The starting design is a nanobody (VHH) directed at a DUF1287 domain-containing protein from Verrucomicrobiales. All structures and binding effects described here are computed predictions, not measurements.

Target sequence: MLRLHNALIVIFCLASCSVHPSDFTREQRKTIAATRWQIGKTTSYNPSYQRLKYPKGDVPIEGGVCTDVIIRTLRKGHKIDLQKEIHEDMAAHFELYPPLWGLTTPDYNIDHRRVPNIQTYLSRMGWNLPIDQIKTNYQPDDIITCAIGGVTPHIMIVSDRKGISGHWALIHNVAIGVIENDVLFNEKITAPLTGHCRISNKPL

Starting nanobody sequence: EVQLVESGGGQVETGGSLRLSCQASGSNFSLYIMAWFRQRPGKEREFVATIAAGSGSTTYGSSVKGRFTISRDNAKSTVYLQMNSLKPEDTAVYYCYAWLNGVNSWGQGTQVTVSS

Structure prediction before any mutation:
Amino acid sequence: MLRLHNALIVIFCLASCSVHPSDFTREQRKTIAATRWQIGKTTSYNPSYQRLKYPKGDVPIEGGVCTDVIIRTLRKGHKIDLQKEIHEDMAAHFELYPPLWGLTTPDYNIDHRRVPNIQTYLSRMGWNLPIDQIKTNYQPDDIITCAIGGVTPHIMIVSDRKGISGHWALIHNVAIGVIENDVLFNEKITAPLTGHCRISNKPL
Amino acid sequence: EVQLVESGGGQVETGGSLRLSCQASGSNFSLYIMAWFRQRPGKEREFVATIAAGSGSTTYGSSVKGRFTISRDNAKSTVYLQMNSLKPEDTAVYYCYAWLNGVNSWGQGTQVTVSS
Repeated sequence: MLRLHNALIVIFCLASCSVHPSDFTREQRKTIAATRWQIGKTTSYNPSYQRLKYPKGDVPIEGGVCTDVIIRTLRKGHKIDLQKEIHEDMAAHFELYPPLWGLTTPDYNIDHRRVPNIQTYLSRMGWNLPIDQIKTNYQPDDIITCAIGGVTPHIMIVSDRKGISGHWALIHNVAIGVIENDVLFNEKITAPLTGHCRISNKPL
Repeated sequence: EVQLVESGGGQVETGGSLRLSCQASGSNFSLYIMAWFRQRPGKEREFVATIAAGSGSTTYGSSVKGRFTISRDNAKSTVYLQMNSLKPEDTAVYYCYAWLNGVNSWGQGTQVTVSS
């Protein structure tokens, strides 16, 4: 269910889609529903460090950072608690996680809220896929990452709706809350891509 | 998977400088998070410096901050470690590290020896 809190900001072409809902798996539909549910509920970007309950901790639903979209999606749609899963994996395998913050021990308040840690965890689950510019390699419920401006990690969910560009739209929180827009392969927003993952019961 | 080859190690006197290089083979170098680690005699491997993808931000271990500088040349697929004001405690094998899309890779290391 899409909830519009600012119709003038988000214009999305939902023209007669060549894609039928029955063309998607149950798992894809669960992911998209859990992700789209956040539109209108998470309406701000708040990068402040916060202490969280453990496990199943979350910041207030009204805000968050880009990673909280994925955390909430997996929690709601797949009953996966990334806070617990990433913290425990980092505690057991700290050297496998990228050393971006100079830390010597994991921190369950933020481990799961960092893009590279999510990428590492999902790769360890066997969910990582090649990074390329071939649009047919991307499908709804995929998790993709980029470096905004070449430097700022960002993470997004591939939607089941296509934009005017002919590419799948993305659901993400860049700055003003969770939005769905047509920015896959946009040179100013999602370039370069730095990761691609697909939720799966099977090794990829 | 990227392969990493370090170079530039050697012997230098206290207070001296060295520049380490790490040549990466493979595609998409600009997308990798690159880092340096070191292993001092009898110690576990420790973090030295990291540089994010592209021309990204850098982070340093407390013992080297202000003395060491990590940088990258994406056109040459190379990451560097400029080490200034070297101390005997900096004697170690220095390892290049790369990370992309959840996968890490390590070089074989290059020896740095700082004499009193």

Residues are numbered sequentially along each chain, not by an antibody scheme. The nanobody sits over a target loop that carries P98, P99, L100 and G102. Its framework residues F37 and F47, with T50 of CDR2 and Y97 of CDR3, gather around target P99, while binder I33, T50 and T59 meet target L100. In CDR3, W99 lies against target P98, P116 and Q119 and hydrogen-bonds to T120, and N104 hydrogen-bonds to the backbone of target L96. Binder L31 in CDR1 reaches target P192. This design is the current lead at the outset, and each variant is made from the current lead and compared with it.

## Variant 1: S55->Q

Binder S55 lies in CDR2 and has no persistent contact with the target. In the computational screen, S55->Q is predicted to leave binding essentially unchanged. The longer glutamine finds no steady partner either, so the position probably faces solvent, where one polar side chain serves about as well as another. The mutation is not carried forward.

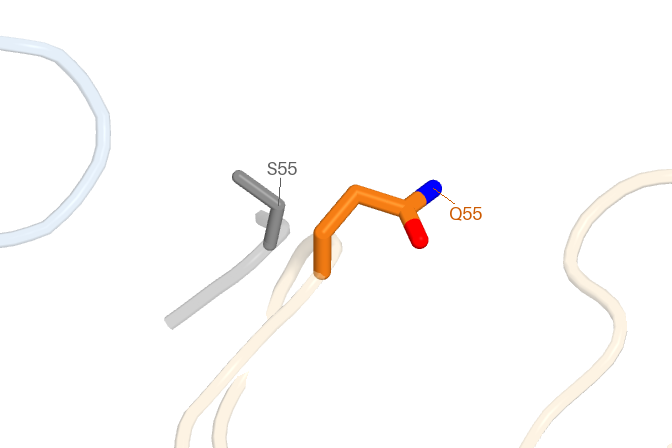
Binder mutation S55->Q, with the old side chain in gray and the new one in orange; target residues, blue in the close-ups, are too distant to be drawn here. Here and below, any dashes link polar atoms that lie close in one sampled model; the text goes by what most predictions agree on, which may be fewer bonds.

## Variant 2: G102->E

Binder G102, in CDR3, grazes the target helix at Q119, T120 and S123. For the G102->E variant, the interface is predicted to bind far worse. The modelled complex does not settle into a reliable arrangement, so there are no new contacts to read. A glycine this close to a helix may leave no room for a side chain, and glutamate adds a charge that is costly to bury. The lead keeps its glycine.

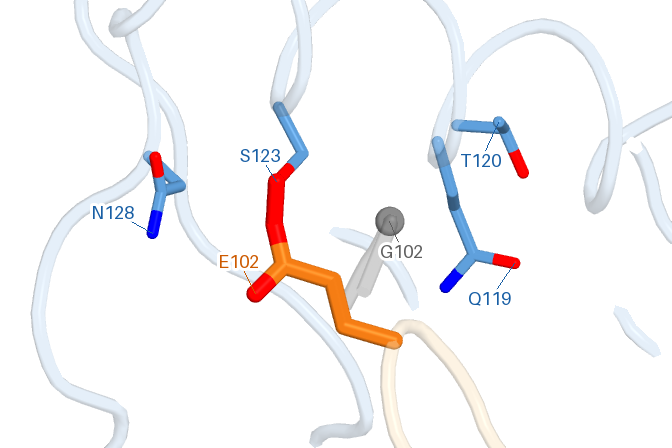
Binder mutation G102->E, shown with target Q119, T120, S123 and N128.

## Variant 3: G102->Y

The same glycine, lightly in contact with target Q119, T120 and S123, now becomes an uncharged aromatic. Introduce G102->Y and what you get is a steep decline in predicted binding, again without a trustworthy placement of the nanobody. Charge alone therefore seems an unlikely explanation. Either bulk is the problem, or CDR3 needs a backbone conformation that glycine adopts more easily than other residues. The lead is unchanged.

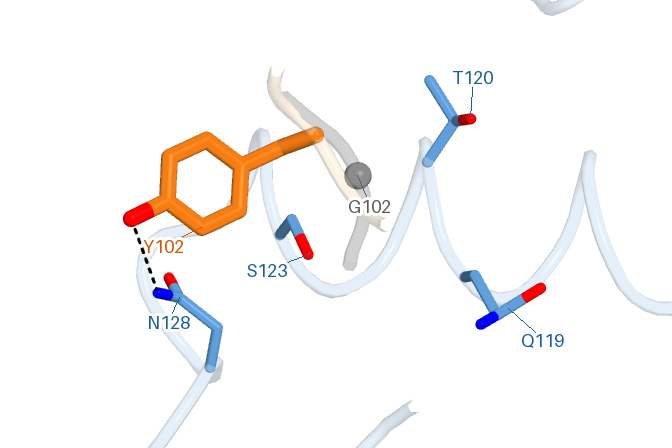
Binder mutation G102->Y, shown with target Q119, T120, S123 and N128.

## Variant 4: N101->S

Binder N101, in CDR3, brushes target Q119, S123, L129, I131, T194, G195 and H196 without engaging any of them firmly. Computed for N101->S: tighter binding to the target. The serine hydrogen-bonds to the backbone of target T194, in a strand, and binder I33 gains contact with target P98. The shorter side chain probably fits this enclosed spot better, trading loose contacts for a well-placed polar one. This variant becomes the current lead.

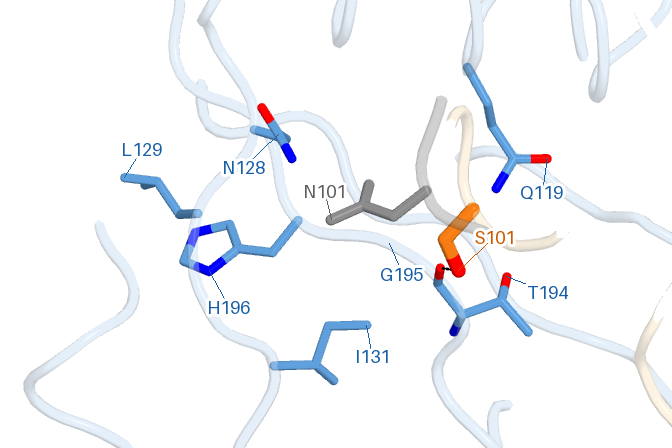
Binder mutation N101->S, shown with target residues including Q119, I131, T194, G195 and H196.

## Variant 5: L31->V

In the current lead, binder L31 of CDR1 rests against target G150 and P192, both in loops. L31->V is predicted to weaken binding. Valine makes no lasting contact with the target, and binder I33 also loses target P98. Valine is just as nonpolar but shorter, so the likely issue is reach: leucine spans a gap that valine cannot. L31 stays.

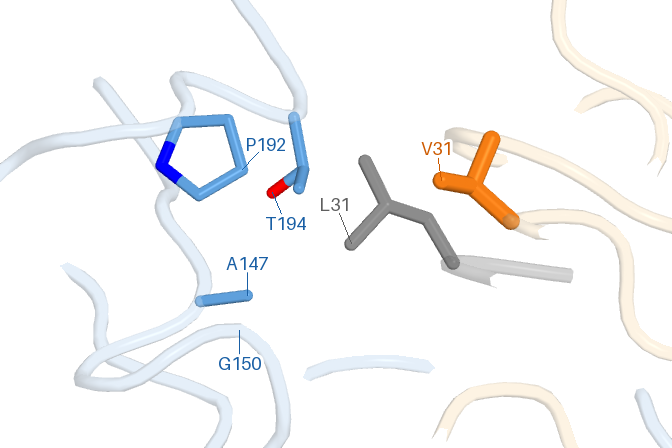
Binder mutation L31->V, shown with target A147, G150, P192 and T194.

## Variant 6: W99->Y

Binder W99, in CDR3, lies against target P98, P116 and Q119 and hydrogen-bonds to T120. For the W99->Y variant, the modelled interface binds far worse, and the nanobody no longer has a well-defined position on the target. Tyrosine is also aromatic and can donate a hydrogen bond, but its ring is smaller and its donor points elsewhere. It probably cannot both cover the prolines and reach T120 as the indole does. The tryptophan is retained.

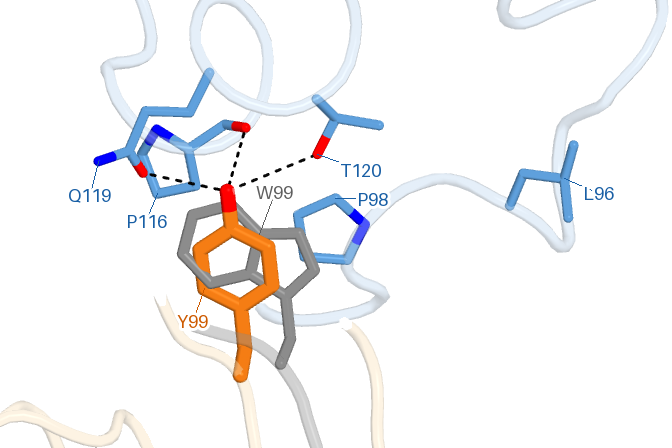
Binder mutation W99->Y, shown with target L96, P98, P116, Q119 and T120.

## Variant 7: I33->Y

Binder I33, in CDR1, contacts P98 and L100 of the target loop. Introduce I33->Y and the prediction is a decline in binding. Tyrosine keeps target L100 and extends to P116 and P153, but gives up P98. Binder T50 also loses both its packing against target P99 and its hydrogen bond to that residue's backbone. The large ring seems to disturb the seating of the loop, at a cost that its more distant contacts do not repay. The mutation is dropped.

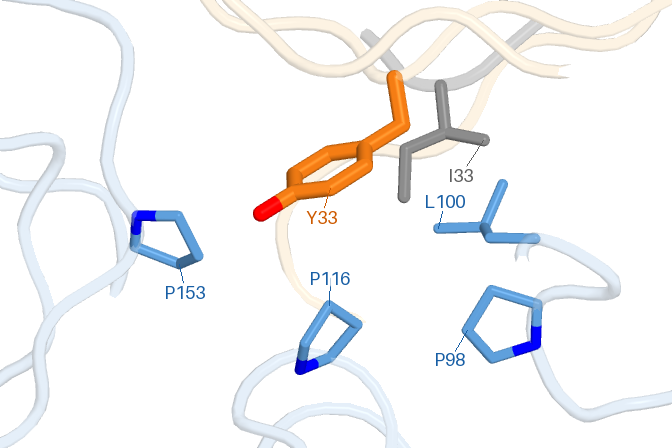
Binder mutation I33->Y, shown with target P98, L100, P116 and P153.

## Variant 8: N104->F

Binder N104, late in CDR3, hydrogen-bonds to the backbone of target L96, a helical residue just before the loop. Computed for N104->F: much weaker binding to the target. No dependable docked arrangement emerges. Phenylalanine might look suitable beside a leucine, but the hydrogen-bond partner here is the main chain. The ring cannot replace the amide's bond and may also be too bulky. N104 remains in the lead.

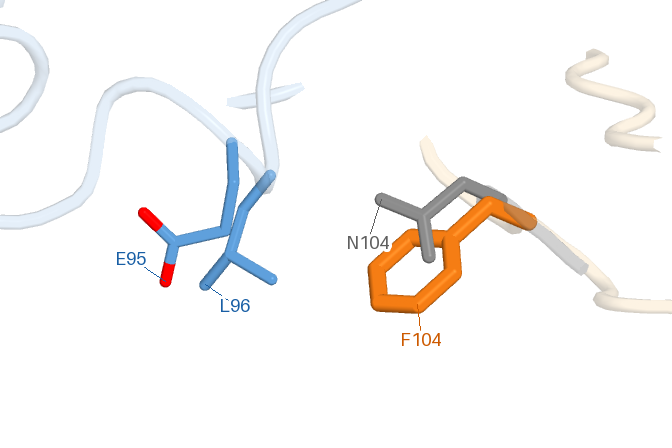
Binder mutation N104->F, shown with target E95 and L96.

## Variant 9: I33->V

Binder I33, which contacts target P98 and L100, is now shortened by a methyl group. In the computational screen, I33->V is predicted to strengthen binding. Valine keeps target L100 but not P98, and binder T50 loses its contact with target L100, so the contacts do not explain the gain. Taken with the tyrosine result, it may mean that the target loop settles more easily against a compact side chain. This variant is the new lead.

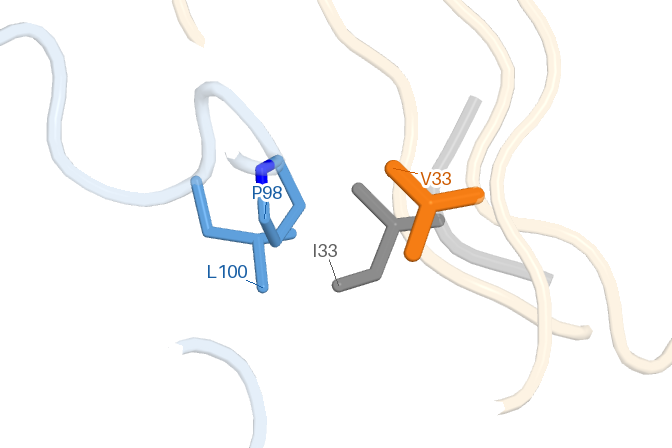
Binder mutation I33->V, shown with target P98 and L100.

## Variant 10: L100->Y

The binder's own L100, in CDR3 between W99 and S101, has no consistent contact with the target. For the L100->Y variant, the interface is predicted to bind better. The tyrosine lightly contacts target I131, L193 and T194, beside the place where binder S101 meets the strand. The longer, flat side chain plausibly starts to cover a largely nonpolar patch that leucine leaves unused. The mutation joins the lead.

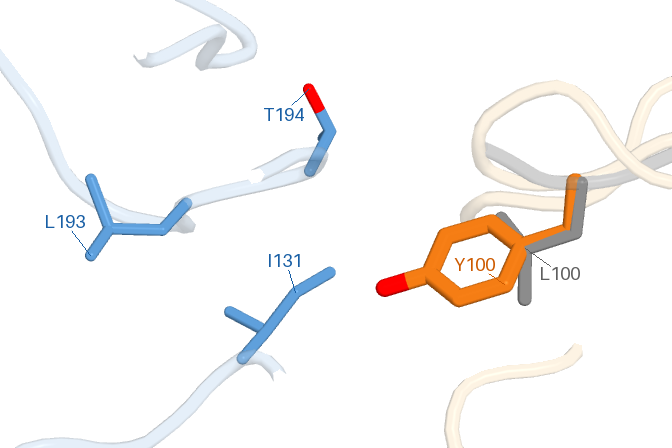
Binder mutation L100->Y, shown with target I131, L193 and T194.

## Variant 11: V33->S + V103->N

Binder V33 rests against target L100, and binder V103, in CDR3, skims target S123 and N128. Introduce V33->S + V103->N and what you get is a large decline in predicted binding. S33 still contacts target L100, N103 hydrogen-bonds to target S123, and binder Y100 now lies against target T194. However, binder G102 loses the backbone hydrogen bond to target S123 that it makes in the current lead, and binder N104 loses its packing against target L96.

The asparagine may compete for S123 and shift CDR3, or the polar serine may be a poor neighbor for target L100. The two effects cannot be separated, and neither mutation is kept.

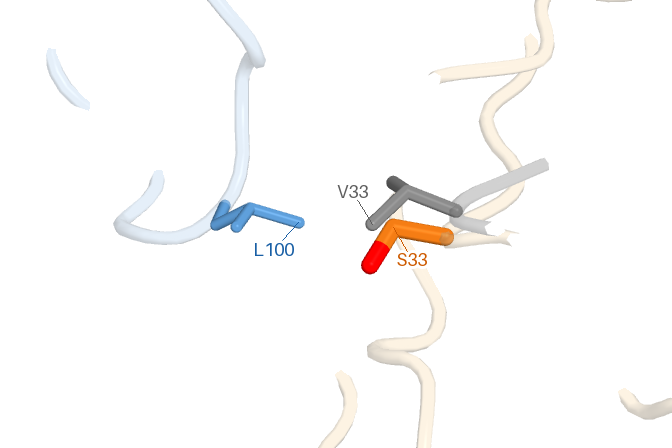
Binder mutation V33->S, shown with target L100.

## Variant 12: A52->I + G102->Q

Binder A52, in CDR2, just reaches target L100, and binder G102 hydrogen-bonds through its backbone to target S123. Computed for A52->I + G102->Q: far weaker binding to the target. The placement of the nanobody becomes too uncertain to interpret. The earlier results at position 102 suggest that glutamine could be enough to cause this, but isoleucine might also crowd target L100 and is not tested alone. The lead stays as it is.

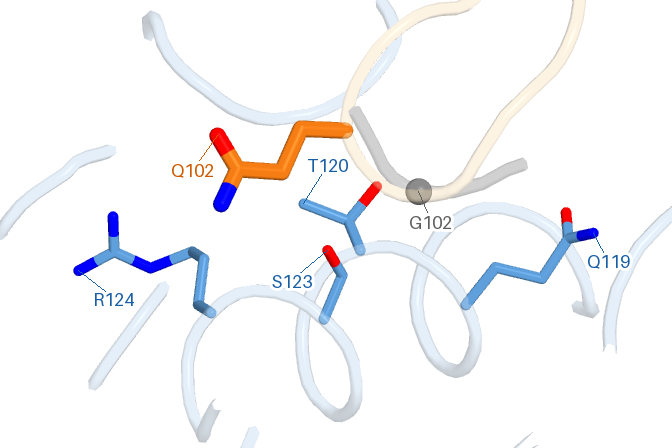
Binder mutation G102->Q, shown with target Q119, T120, S123 and R124.

## Variant 13: T59->V + Y100->F

Binder T59, in CDR2, now makes only glancing contact with target L100, W101 and G102, as binder Y100 does with target I131, L193 and T194. T59->V + Y100->F is predicted to strengthen binding. V59 still touches the target loop lightly, now including P99, while F100 sits firmly against target I131 and T194.

Each mutation takes away a hydroxyl beside a largely nonpolar surface, which may make burial easier. The contacts change more at position 100, but the gain can only be assigned to the pair. Both are carried into the lead.

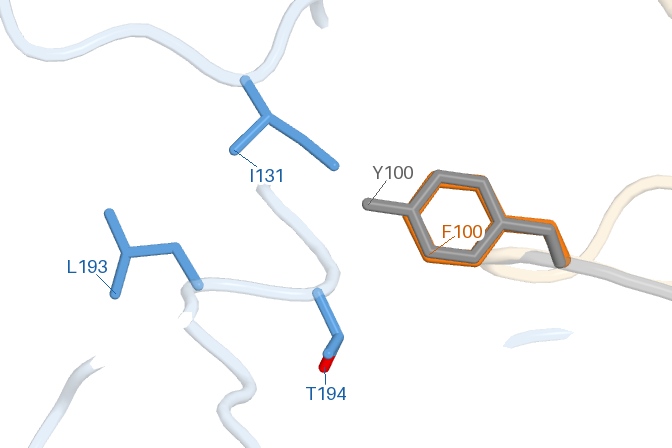
Binder mutation Y100->F, shown with target I131, L193 and T194.

## Variant 14: G102->P

Binder G102 still makes its backbone hydrogen bond to target S123. For the G102->P variant, the interface is predicted to bind far worse, and the model yields no credible docking. Proline has no backbone NH to donate, restricts the main chain and adds bulk. Since glutamate and tyrosine also fare badly, the simplest inference is that this turn needs glycine's small size or its conformational freedom. The glycine stays.

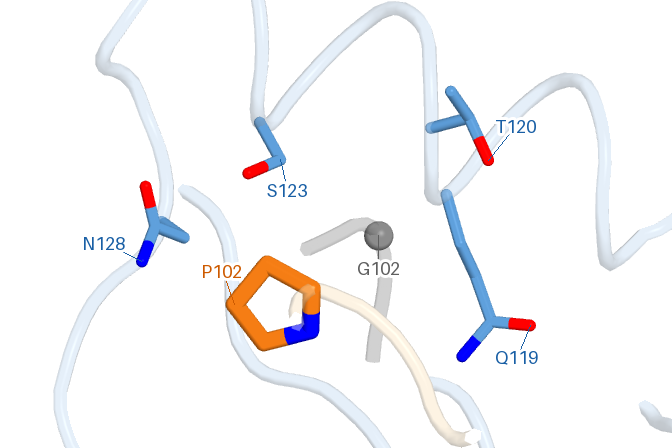
Binder mutation G102->P, shown with target Q119, T120, S123 and N128.

## Variant 15: A35->L + F100->I

Binder A35, at the end of CDR1, is in marginal contact with target P99, and binder F100 lies against target I131 and T194. Introduce A35->L + F100->I and the computed result is a sharp decline in binding, with no reliable position for the nanobody. Leucine may intrude on the space that target P99 occupies, and isoleucine may lack the ring's reach, as leucine apparently does at position 100. Either or both could be responsible, and neither is kept.

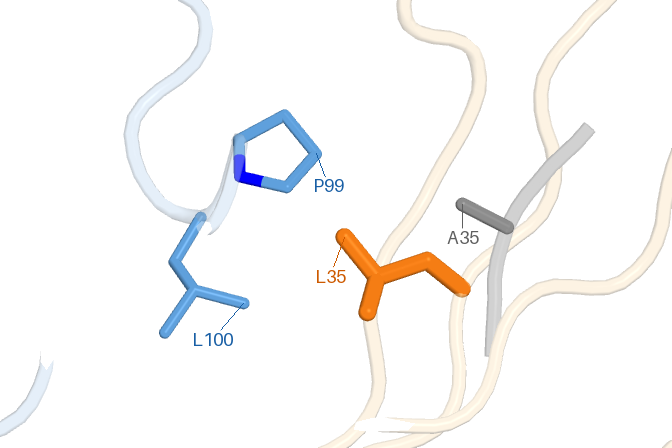
Binder mutation A35->L, shown with target P99 and L100.

## The resulting design

The best design overall is variant 13, which differs from the start by I33->V + T59->V + L100->F + N101->S. It is predicted to bind far better than the starting nanobody, and its interface is modelled with confidence.

Final nanobody sequence: EVQLVESGGGQVETGGSLRLSCQASGSNFSLYVMAWFRQRPGKEREFVATIAAGSGSTVYGSSVKGRFTISRDNAKSTVYLQMNSLKPEDTAVYYCYAWFSGVNSWGQGTQVTVSS

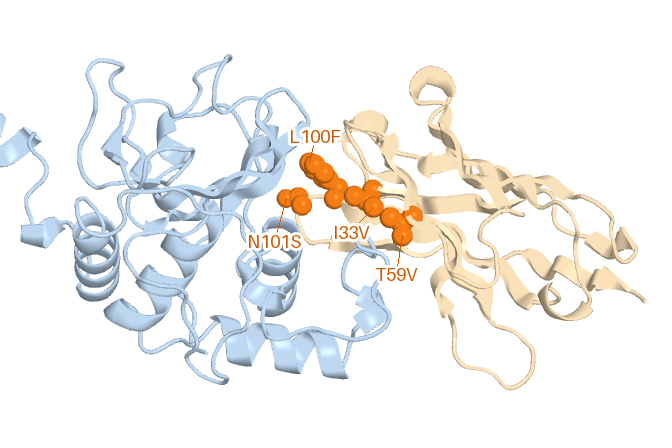
The whole final complex, with the target in pale blue, the binder in pale orange and the side chains that differ from the start as orange spheres.

## What this target wants from a binder

The predictions favor a close, mostly nonpolar cradle for the target's P98, P99 and L100. Binder F37, F47, T50 and Y97 surround target P99, with T50 also hydrogen-bonding to its backbone, and a compact valine at position 33 meets target L100. In CDR1, position 31 does better with leucine's reach toward target G150 and P192 than with valine. Next to the cradle, binder R45 forms a salt bridge with target E95 and W106 lies against the same residue, though these framework contacts are not tested by mutation.

In CDR3, the predictions favor tryptophan at 99 for the target's P98, P116, Q119 and T120, and an aromatic ring at 100 for target I131 and T194, with phenylalanine there and valine at 59 the best combination tried. They favor a small serine at 101 for the backbone of target T194, glycine at 102 against the helix at target S123, and asparagine at 104 for the backbone of target L96, which binder Y97 also hydrogen-bonds.

They argue against replacing binder G102, shrinking W99 to tyrosine, or putting a bulky ring at 33 or 104. Larger residues at 35 and 52 and polar ones at 33 and 103 are suspect, but appear only in paired mutations. Extra contacts are not enough in themselves: the variants that gain some while disturbing existing hydrogen bonds to the target loop or helix are predicted to bind worse.